Student: The target is the bacterial small ribosomal subunit protein uS15.

Target sequence: MELDPVVTDSRKQQTIKEFQTKEGDSGSVEVQVALLTGRINQITEHLRTHPKDKHSQHGLLRLVGQRRRLLRYLGQEDVGRYRSLITRLGLRR

Starting binder: QDEEEEEDEEDEEEVIEEILEGVLDFLEKLARKIKDEEIREMLLELIKDVKEPPDVVTLEEVFTIYIILANIVKSNQ

Predicted structure:
Amino acid sequence: MELDPVVTDSRKQQTIKEFQTKEGDSGSVEVQVALLTGRINQITEHLRTHPKDKHSQHGLLRLVGQRRRLLRYLGQEDVGRYRSLITRLGLRR
Amino acid sequence: QDEEEEEDEEDEEEVIEEILEGVLDFLEKLARKIKDEEIREMLLELIKDVKEPPDVVTLEEVFTIYIILANIVKSNQ
């Protein structure tokens, strides 16, 4: 499963199904972080070839901040879910 | 055995954190040169957040900050 630059509707649905905590939960922290990670990766690659794209620069910073905030809250609420999530996404250092 | 206290068993993680702190300091200096006020403030705020331990995704975010900064500086932003 690739979370490559263009997060299509089918990829979003796969990500939601993989990370949802229960059926129909498209807004869980895990789902939001997973969708953000895919989008962050896409924009990062885009900026390698389009460095002057200020819209993408603002979007990338916004998305990274959003993901960081969600991860911090998850780690404070349930460290087990946090550790599982970052492992599944390959976000550990 | 030797009744010596060894408190340096975490040197590698401490060294990694020290390196990341130095990199973040350098990135902060670059960010302050950004002319776009909104991007500059967002990036400085992110850098400040990443410097605060305990952190969640430090290495990935340091790379992201560096990529953004490199692109902006090269684009004369």
């Amino acid at each position: 499963m690739e979370l490559d630059p263009v997060v299509t509707d089918s990829r979003k649905q796969q990500t939601i199904k993989e990370f949802q905590t229960k059926e129909g939960d498209s807004g869980s922290v895990e789902v939001q972080v997973a969708l953000l990670t895919g989008r962050i990766n896409q924009i990062t690659e885009h900026l390698r070839t389009h460095p002057k794209d200020k819209h993408s620069q603002h979007g990338l910073l916004r998305l990274v901040g959003q993901r960081r905030r969600l991860l911090r809250y998850l780690g404070q609420e349930d460290v087990g879910r946090y550790r599982s999530l970052i492992t599944r996404l390959g976000l550990r250092r | 055995q030797d009744e010596e206290e060894e408190e340096d068993e975490e040197d590698e993680e401490e060294v990694i954190e020290e390196i990341l702190e130095g990199v973040l300091d350098f990135l902060e200096k670059l960010a302050r040169k950004i002319k776009d006020e909104e991007i500059r403030e967002m990036l400085l705020e992110l850098i400040k957040d990443v410097k605060e331990p305990p952190d969640v995704v430090t290495l990935e975010e340091v790379f992201t900050i560096y990529i953004i900064l490199a692109n902006i500086v090269k684009s004369n932003q």

The structures and binding changes here come from computer predictions, not laboratory measurements.

Trial 1 is I16->A + S75->Y. The binder's I16 has no steady contact, and S75 rests against the target's K52. What happens?

Tutor: Predicted binding hardly moves, so the starting design remains the baseline. A16 makes no steady contact either. Y75 reaches the target's P51 as well as K52, but covering more of this loop brings no evident gain.

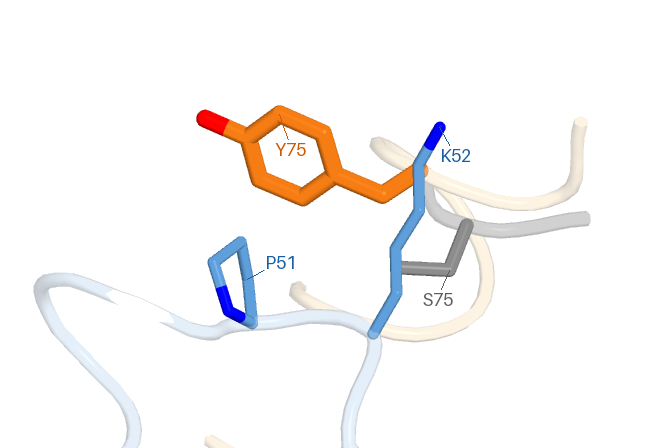
S75->Y beside the target's P51 and K52, with the old side chain gray, the new one orange and target residues blue. Throughout, dashed lines are the polar contacts of just the one model drawn; some don't hold up in repeat predictions, and the text doesn't count them.

Student: Trial 2 is E13->Q + L43->F. E13 forms a salt bridge with the target's R93, and L43 packs against its L61.

Tutor: The pair is predicted to weaken binding and is dropped. No reliable pose emerges. Losing the charge could matter, as could crowding the target's L61 with a ring, but the two cannot be separated.

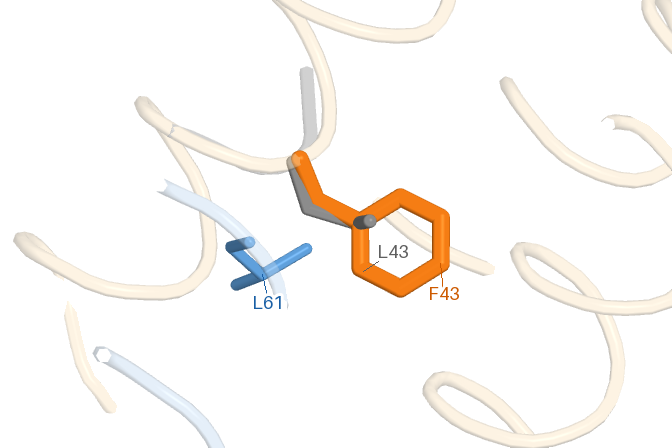
L43->F with the target's L61.

Student: What about D49->F in trial 3? D49, in the binder's second helix, has a backbone hydrogen bond with the target's R68.

Tutor: Predicted binding weakens, and the baseline stays. The binder's placement becomes uncertain. The nearby target surface is rich in arginine, so it plausibly suits an acid better than a hydrophobic ring.

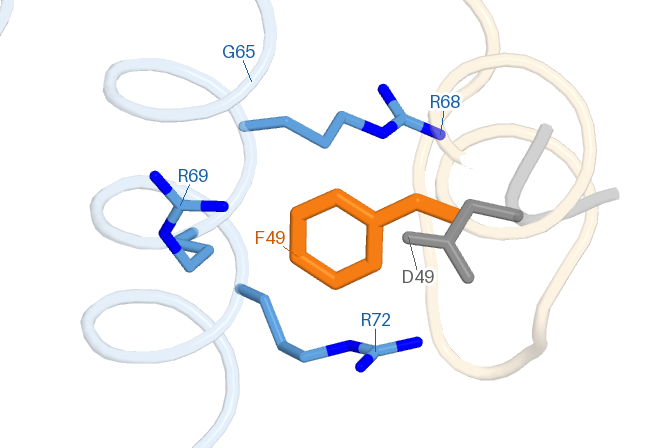
D49->F with the target's G65, R68, R69 and R72.

Student: Trial 4 is I16->Q + Q77->W. I16 lacks a steady partner, and Q77, at the binder's end, only grazes the target's K54.

Tutor: The prediction is essentially unchanged, and neither is kept. Neither new residue holds a contact, which suggests both lie outside the working interface.

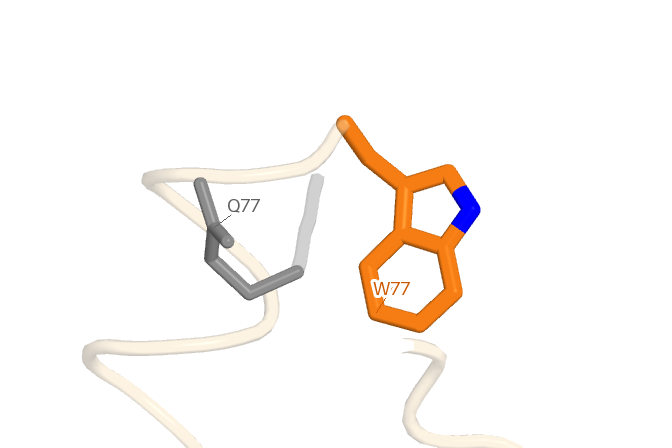
Q77->W, with the old binder overlaid on the new pose and no target residue close enough to draw.

Student: Trial 5 makes M42->F, where the methionine lies against the target's L61 and R62.

Tutor: This is predicted to weaken binding, so M42 stays. There is no dependable pose to inspect, but a flexible methionine may fit between those side chains where a rigid ring cannot.

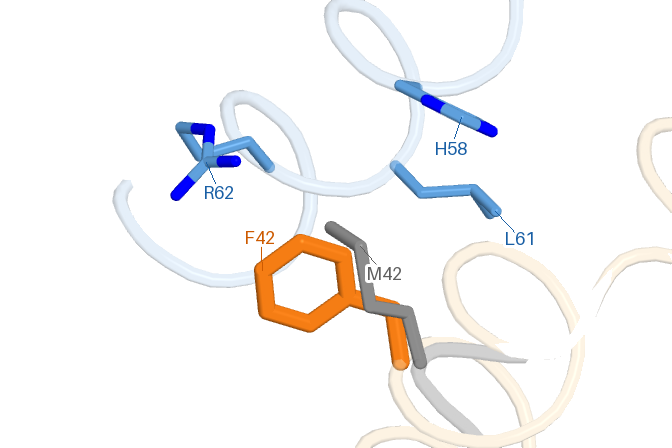
M42->F with the target's H58, L61 and R62.

Student: Trial 6 combines I39->L + V56->F. I39 touches the target's Q57, H58 and L61, while V56, in a binder loop, touches its Y82.

Tutor: Binding is predicted to stay about level, and the baseline holds. L39 keeps Q57 and H58 but loses L61. F56 still packs against Y82 and adds a backbone hydrogen bond to it. The gains and losses may offset each other, or each may be too small to matter.

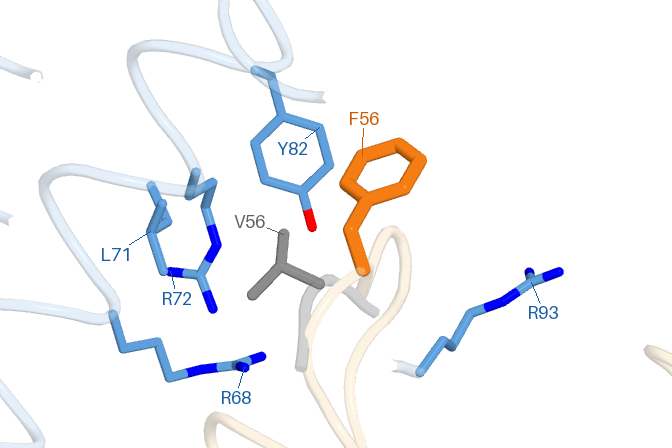
V56->F with the target's R68, L71, R72, Y82 and R93.

Student: And L59->F in trial 7? L59, in the binder's third helix, leans on the target's R93.

Tutor: It makes no real difference to predicted binding and is set aside. F59 leans on the same arginine, so the ring apparently offers nothing beyond what leucine supplies.

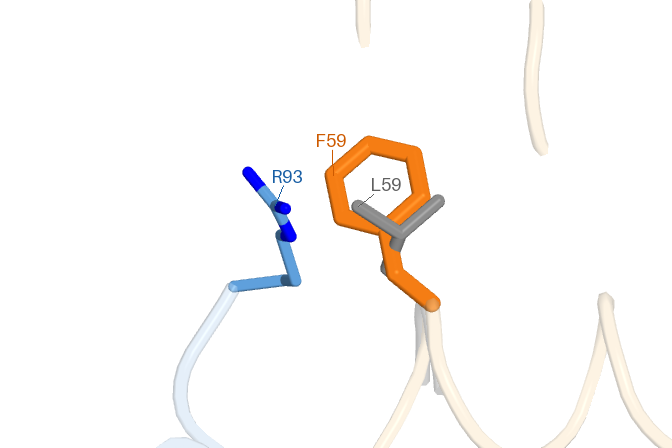
L59->F with the target's R93.

Student: Trial 8 is I39->L alone, again at the residue touching the target's Q57, H58 and L61.

Tutor: Predicted binding is much the same, so I39 remains. Leucine again keeps Q57 and H58 and lets go of L61, suggesting that this particular contact is dispensable.

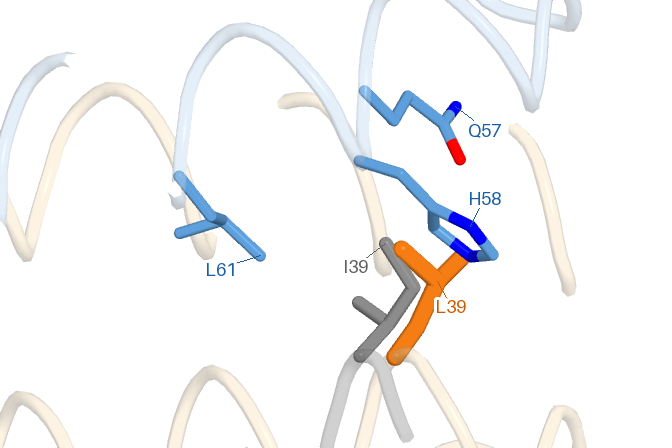
I39->L with the target's Q57, H58 and L61.

Student: Trial 9 is L43->Y, replacing the leucine that packs against the target's L61.

Tutor: That is predicted to weaken binding sharply, and it is discarded. No trustworthy pose is found. Together with the phenylalanine in trial 2, this suggests there is too little room for an aromatic ring.

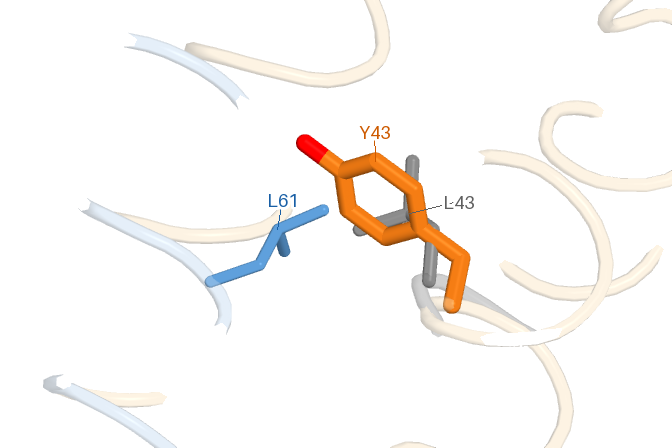
L43->Y with the target's L61.

Student: Trial 10 is I39->L + L43->A. Both old residues touch the target's L61, and I39 also meets its Q57 and H58.

Tutor: Together they are predicted to strengthen binding, and this becomes the baseline. A43 only brushes L61, while L39 touches the target's K54, Q57 and H58. The binder's D49 moves its backbone hydrogen bond from the target's R68 to R72, and the binder's S75 gains a hydrogen bond to Q57.

Since I39->L alone was neutral, alanine makes the difference, at least alongside L39. A smaller side chain may let the helix settle better against the target.

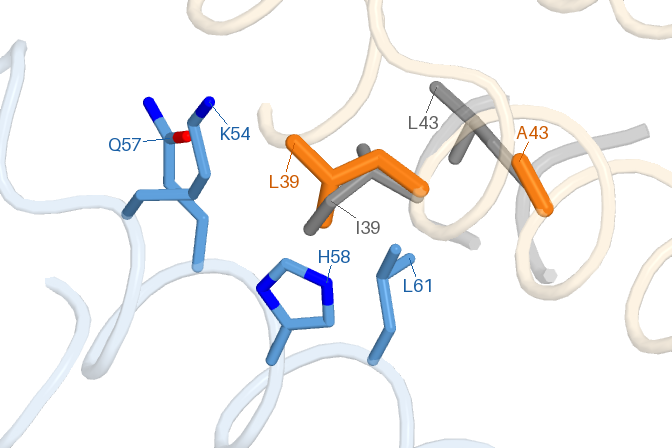
I39->L + L43->A with the target's K54, Q57, H58 and L61.

Student: Trial 11 is E13->Q + I72->V. E13 now just skims the target's R93, and the binder's I72 packs against the target's Q57.

Tutor: Weaker binding is predicted, so both are dropped. Q13 has no steady contact, V72 still meets Q57, and the binder's L39 loses the target's K54. Both trials containing E13->Q have lost ground, but it is never alone, so the cause remains open.

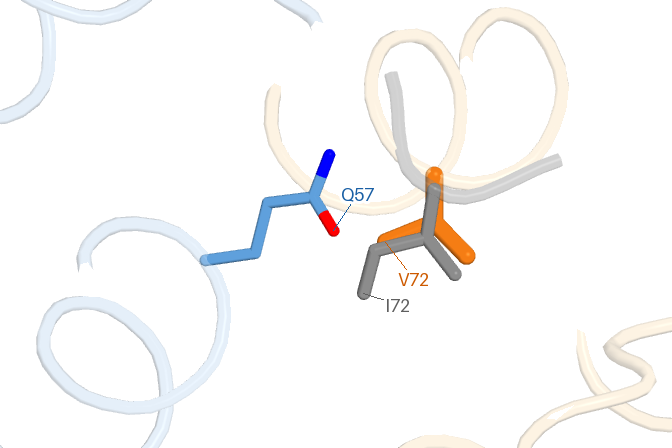
I72->V with the target's Q57, the old binder overlaid on the new pose.

Student: Trial 12 is L39->W + D49->E. L39 sits against the target's K54, Q57 and H58. D49 has a salt bridge and a backbone hydrogen bond with its R72.

Tutor: Predicted binding weakens greatly, and the baseline stands. The pose is too uncertain to read. Glutamate preserves the charge, so the bulky tryptophan is the likelier cause, though this trial cannot prove it.

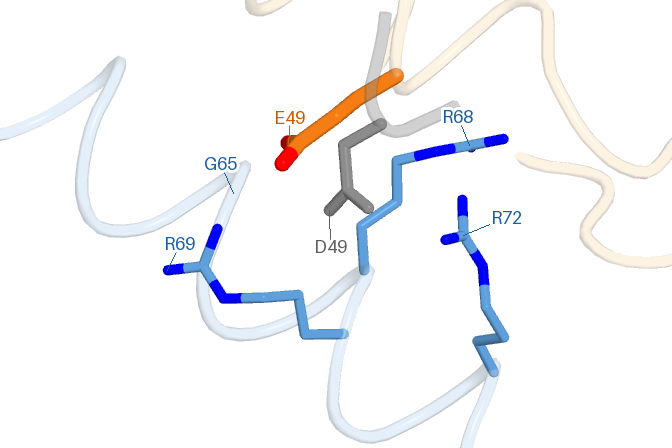
D49->E with the target's G65, R68, R69 and R72.

Student: Trial 13 is V56->M + I72->L. V56 now touches the target's R72 and has backbone hydrogen bonds with its R68 and Y82. The binder's I72 meets the target's Q57.

Tutor: The predicted effect is negligible, and neither carries forward. M56 keeps those hydrogen bonds and trades R72 for the target's G75 and Y82. L72 still meets Q57, while the binder's L39 loses K54. Contacts seem to be exchanged without net benefit.

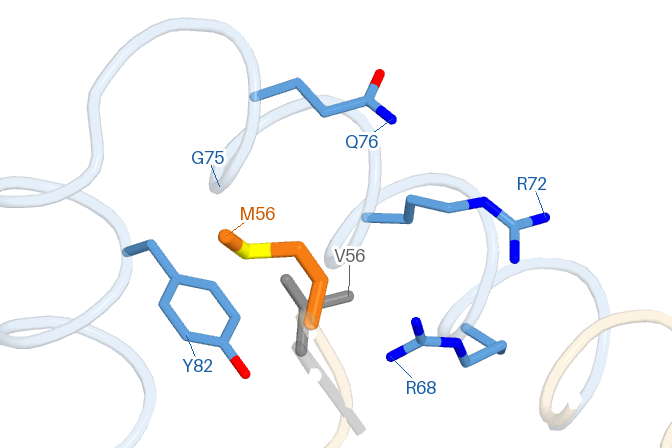
V56->M with the target's R68, R72, G75, Q76 and Y82.

Student: Trial 14 is D36->L + E61->Y. The binder's D36 forms a salt bridge with the target's K54. Its E61 forms one with the target's R68 and touches L71.

Tutor: These are predicted to weaken binding severely and are rejected. L36 scarcely reaches K54, and Y61 packs against the target's V64 and R68. Both salt bridges vanish, as does the binder's V56 backbone bond to Y82. New packing apparently cannot replace the charge pairing, although each mutation's share is unknown.

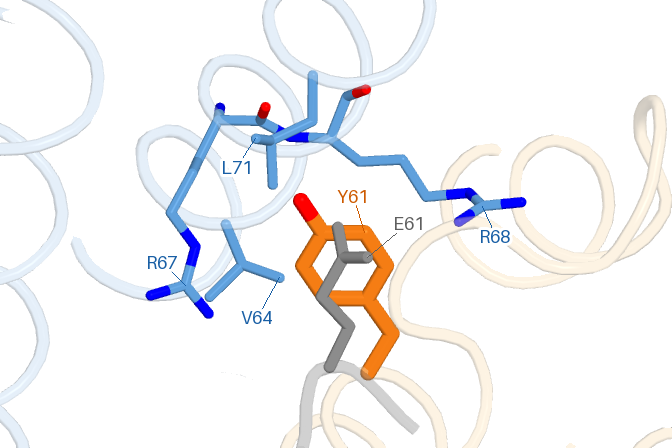
E61->Y with the target's V64, R67, R68 and L71.

Student: Trial 15 is V56->F alone. The valine touches the target's R72, with backbone bonds to R68 and Y82.

Tutor: It is predicted to strengthen binding and joins the baseline. F56 keeps both bonds and lies against the target's G75, Q76 and Y82. The binder's D55 gains a backbone bond to R68, and its E60 a salt bridge with the target's R67.

Glycine leaves an open patch on a helix, which a flat ring may cover better than methionine does. Trial 6 had F56 without a gain but lacked A43, so the benefit seems to depend on the resulting fit.

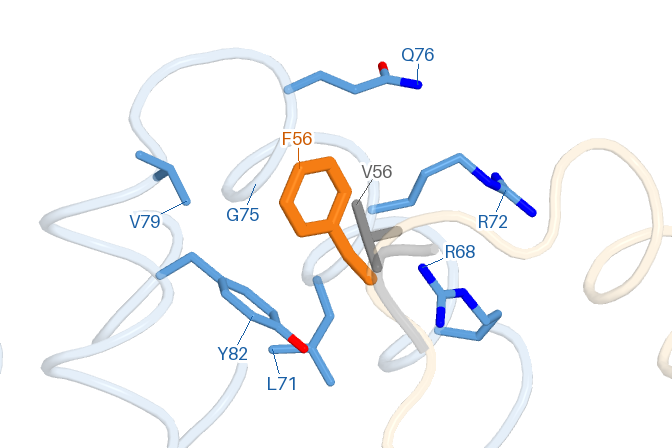
V56->F with the target's R68, L71, R72, G75, Q76, V79 and Y82.

Student: Trial 16 is P53->W. This binder loop proline packs against the target's R72 and has a backbone hydrogen bond with it.

Tutor: Predicted binding holds roughly steady, so P53 stays. W53 still touches R72, but its backbone bond goes to the target's R68. The binder's D49 loses its salt bridge with R69 and its backbone bond to R72, which may cancel any benefit from the larger ring.

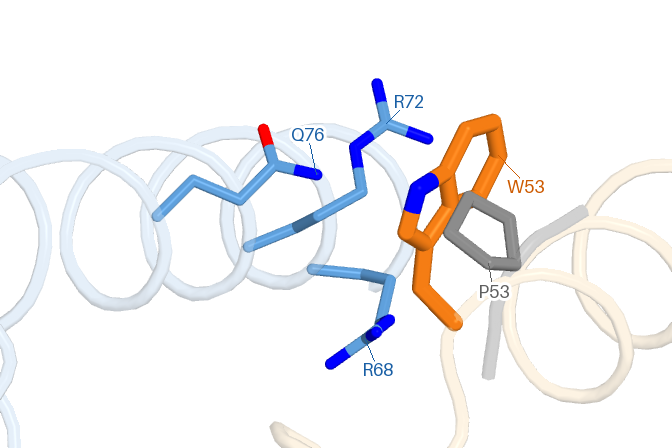
P53->W with the target's R68, R72 and Q76.

Student: Trial 17 is D49->E + P53->L. D49 forms salt bridges with the target's R69 and R72. P53 packs against R72, and both have backbone bonds with it.

Tutor: The combination is predicted to strengthen binding and is kept. E49 retains both salt bridges and L53 touches R72, though both backbone bonds disappear. Farther off, the binder's I68 gains the target's V64, and its S75 packs against the target's P51 and hydrogen bonds to that backbone. A longer acid and a freer loop may let the binder reseat, but neither mutation can be credited alone.

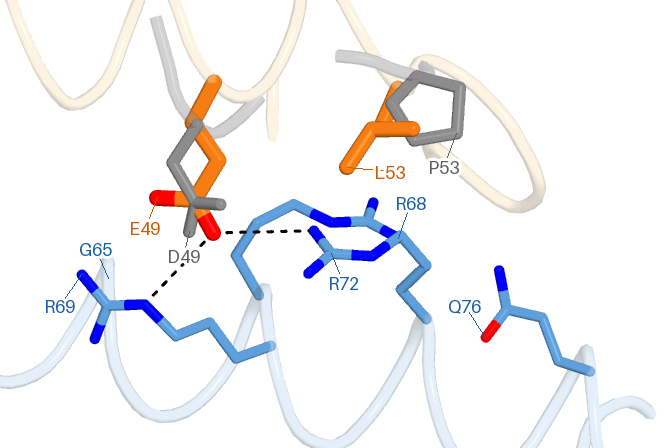
D49->E + P53->L with the target's G65, R68, R69, R72 and Q76.

Student: Which design is best overall?

Tutor: That one, carrying I39->L + L43->A + D49->E + P53->L + V56->F. It is predicted to bind far more strongly than the start, with a confidently modelled interface.

Final binder: QDEEEEEDEEDEEEVIEEILEGVLDFLEKLARKIKDEELREMALELIKEVKELPDFVTLEEVFTIYIILANIVKSNQ

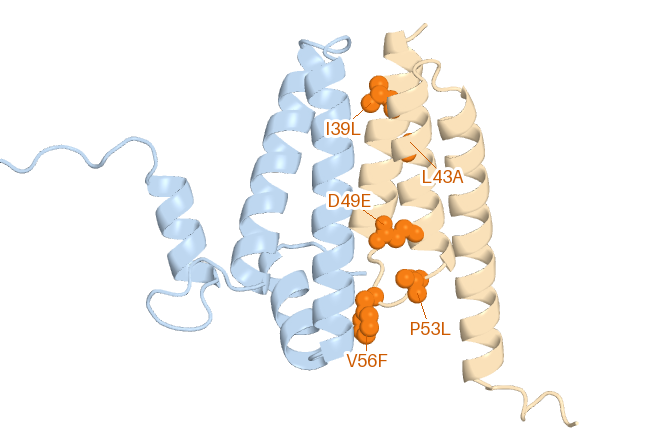
The final complex, with the target pale blue, the binder pale orange and side chains that differ from the start as orange spheres.

Student: What does this target want from a binder?

Tutor: The predictions favor compact or flexible hydrophobic side chains along the target's Q57 to V64 stretch. The binder supplies L39, M42, a small A43, L46 and I68, though L46 and I68 are never varied. They also favor acids facing the target's positive charges: binder D36 at K54, E49 at R69 and R72, E60 at R67 and E61 at R68.

In the binder's loop, phenylalanine at 56 suits the target's G75, Q76 and Y82 once A43 is present, and leucine at 53 works alongside E49. Avoid aromatic rings at binder positions 42, 43 and 49, probably tryptophan at 39, and giving up the acids at 36 and 61 together.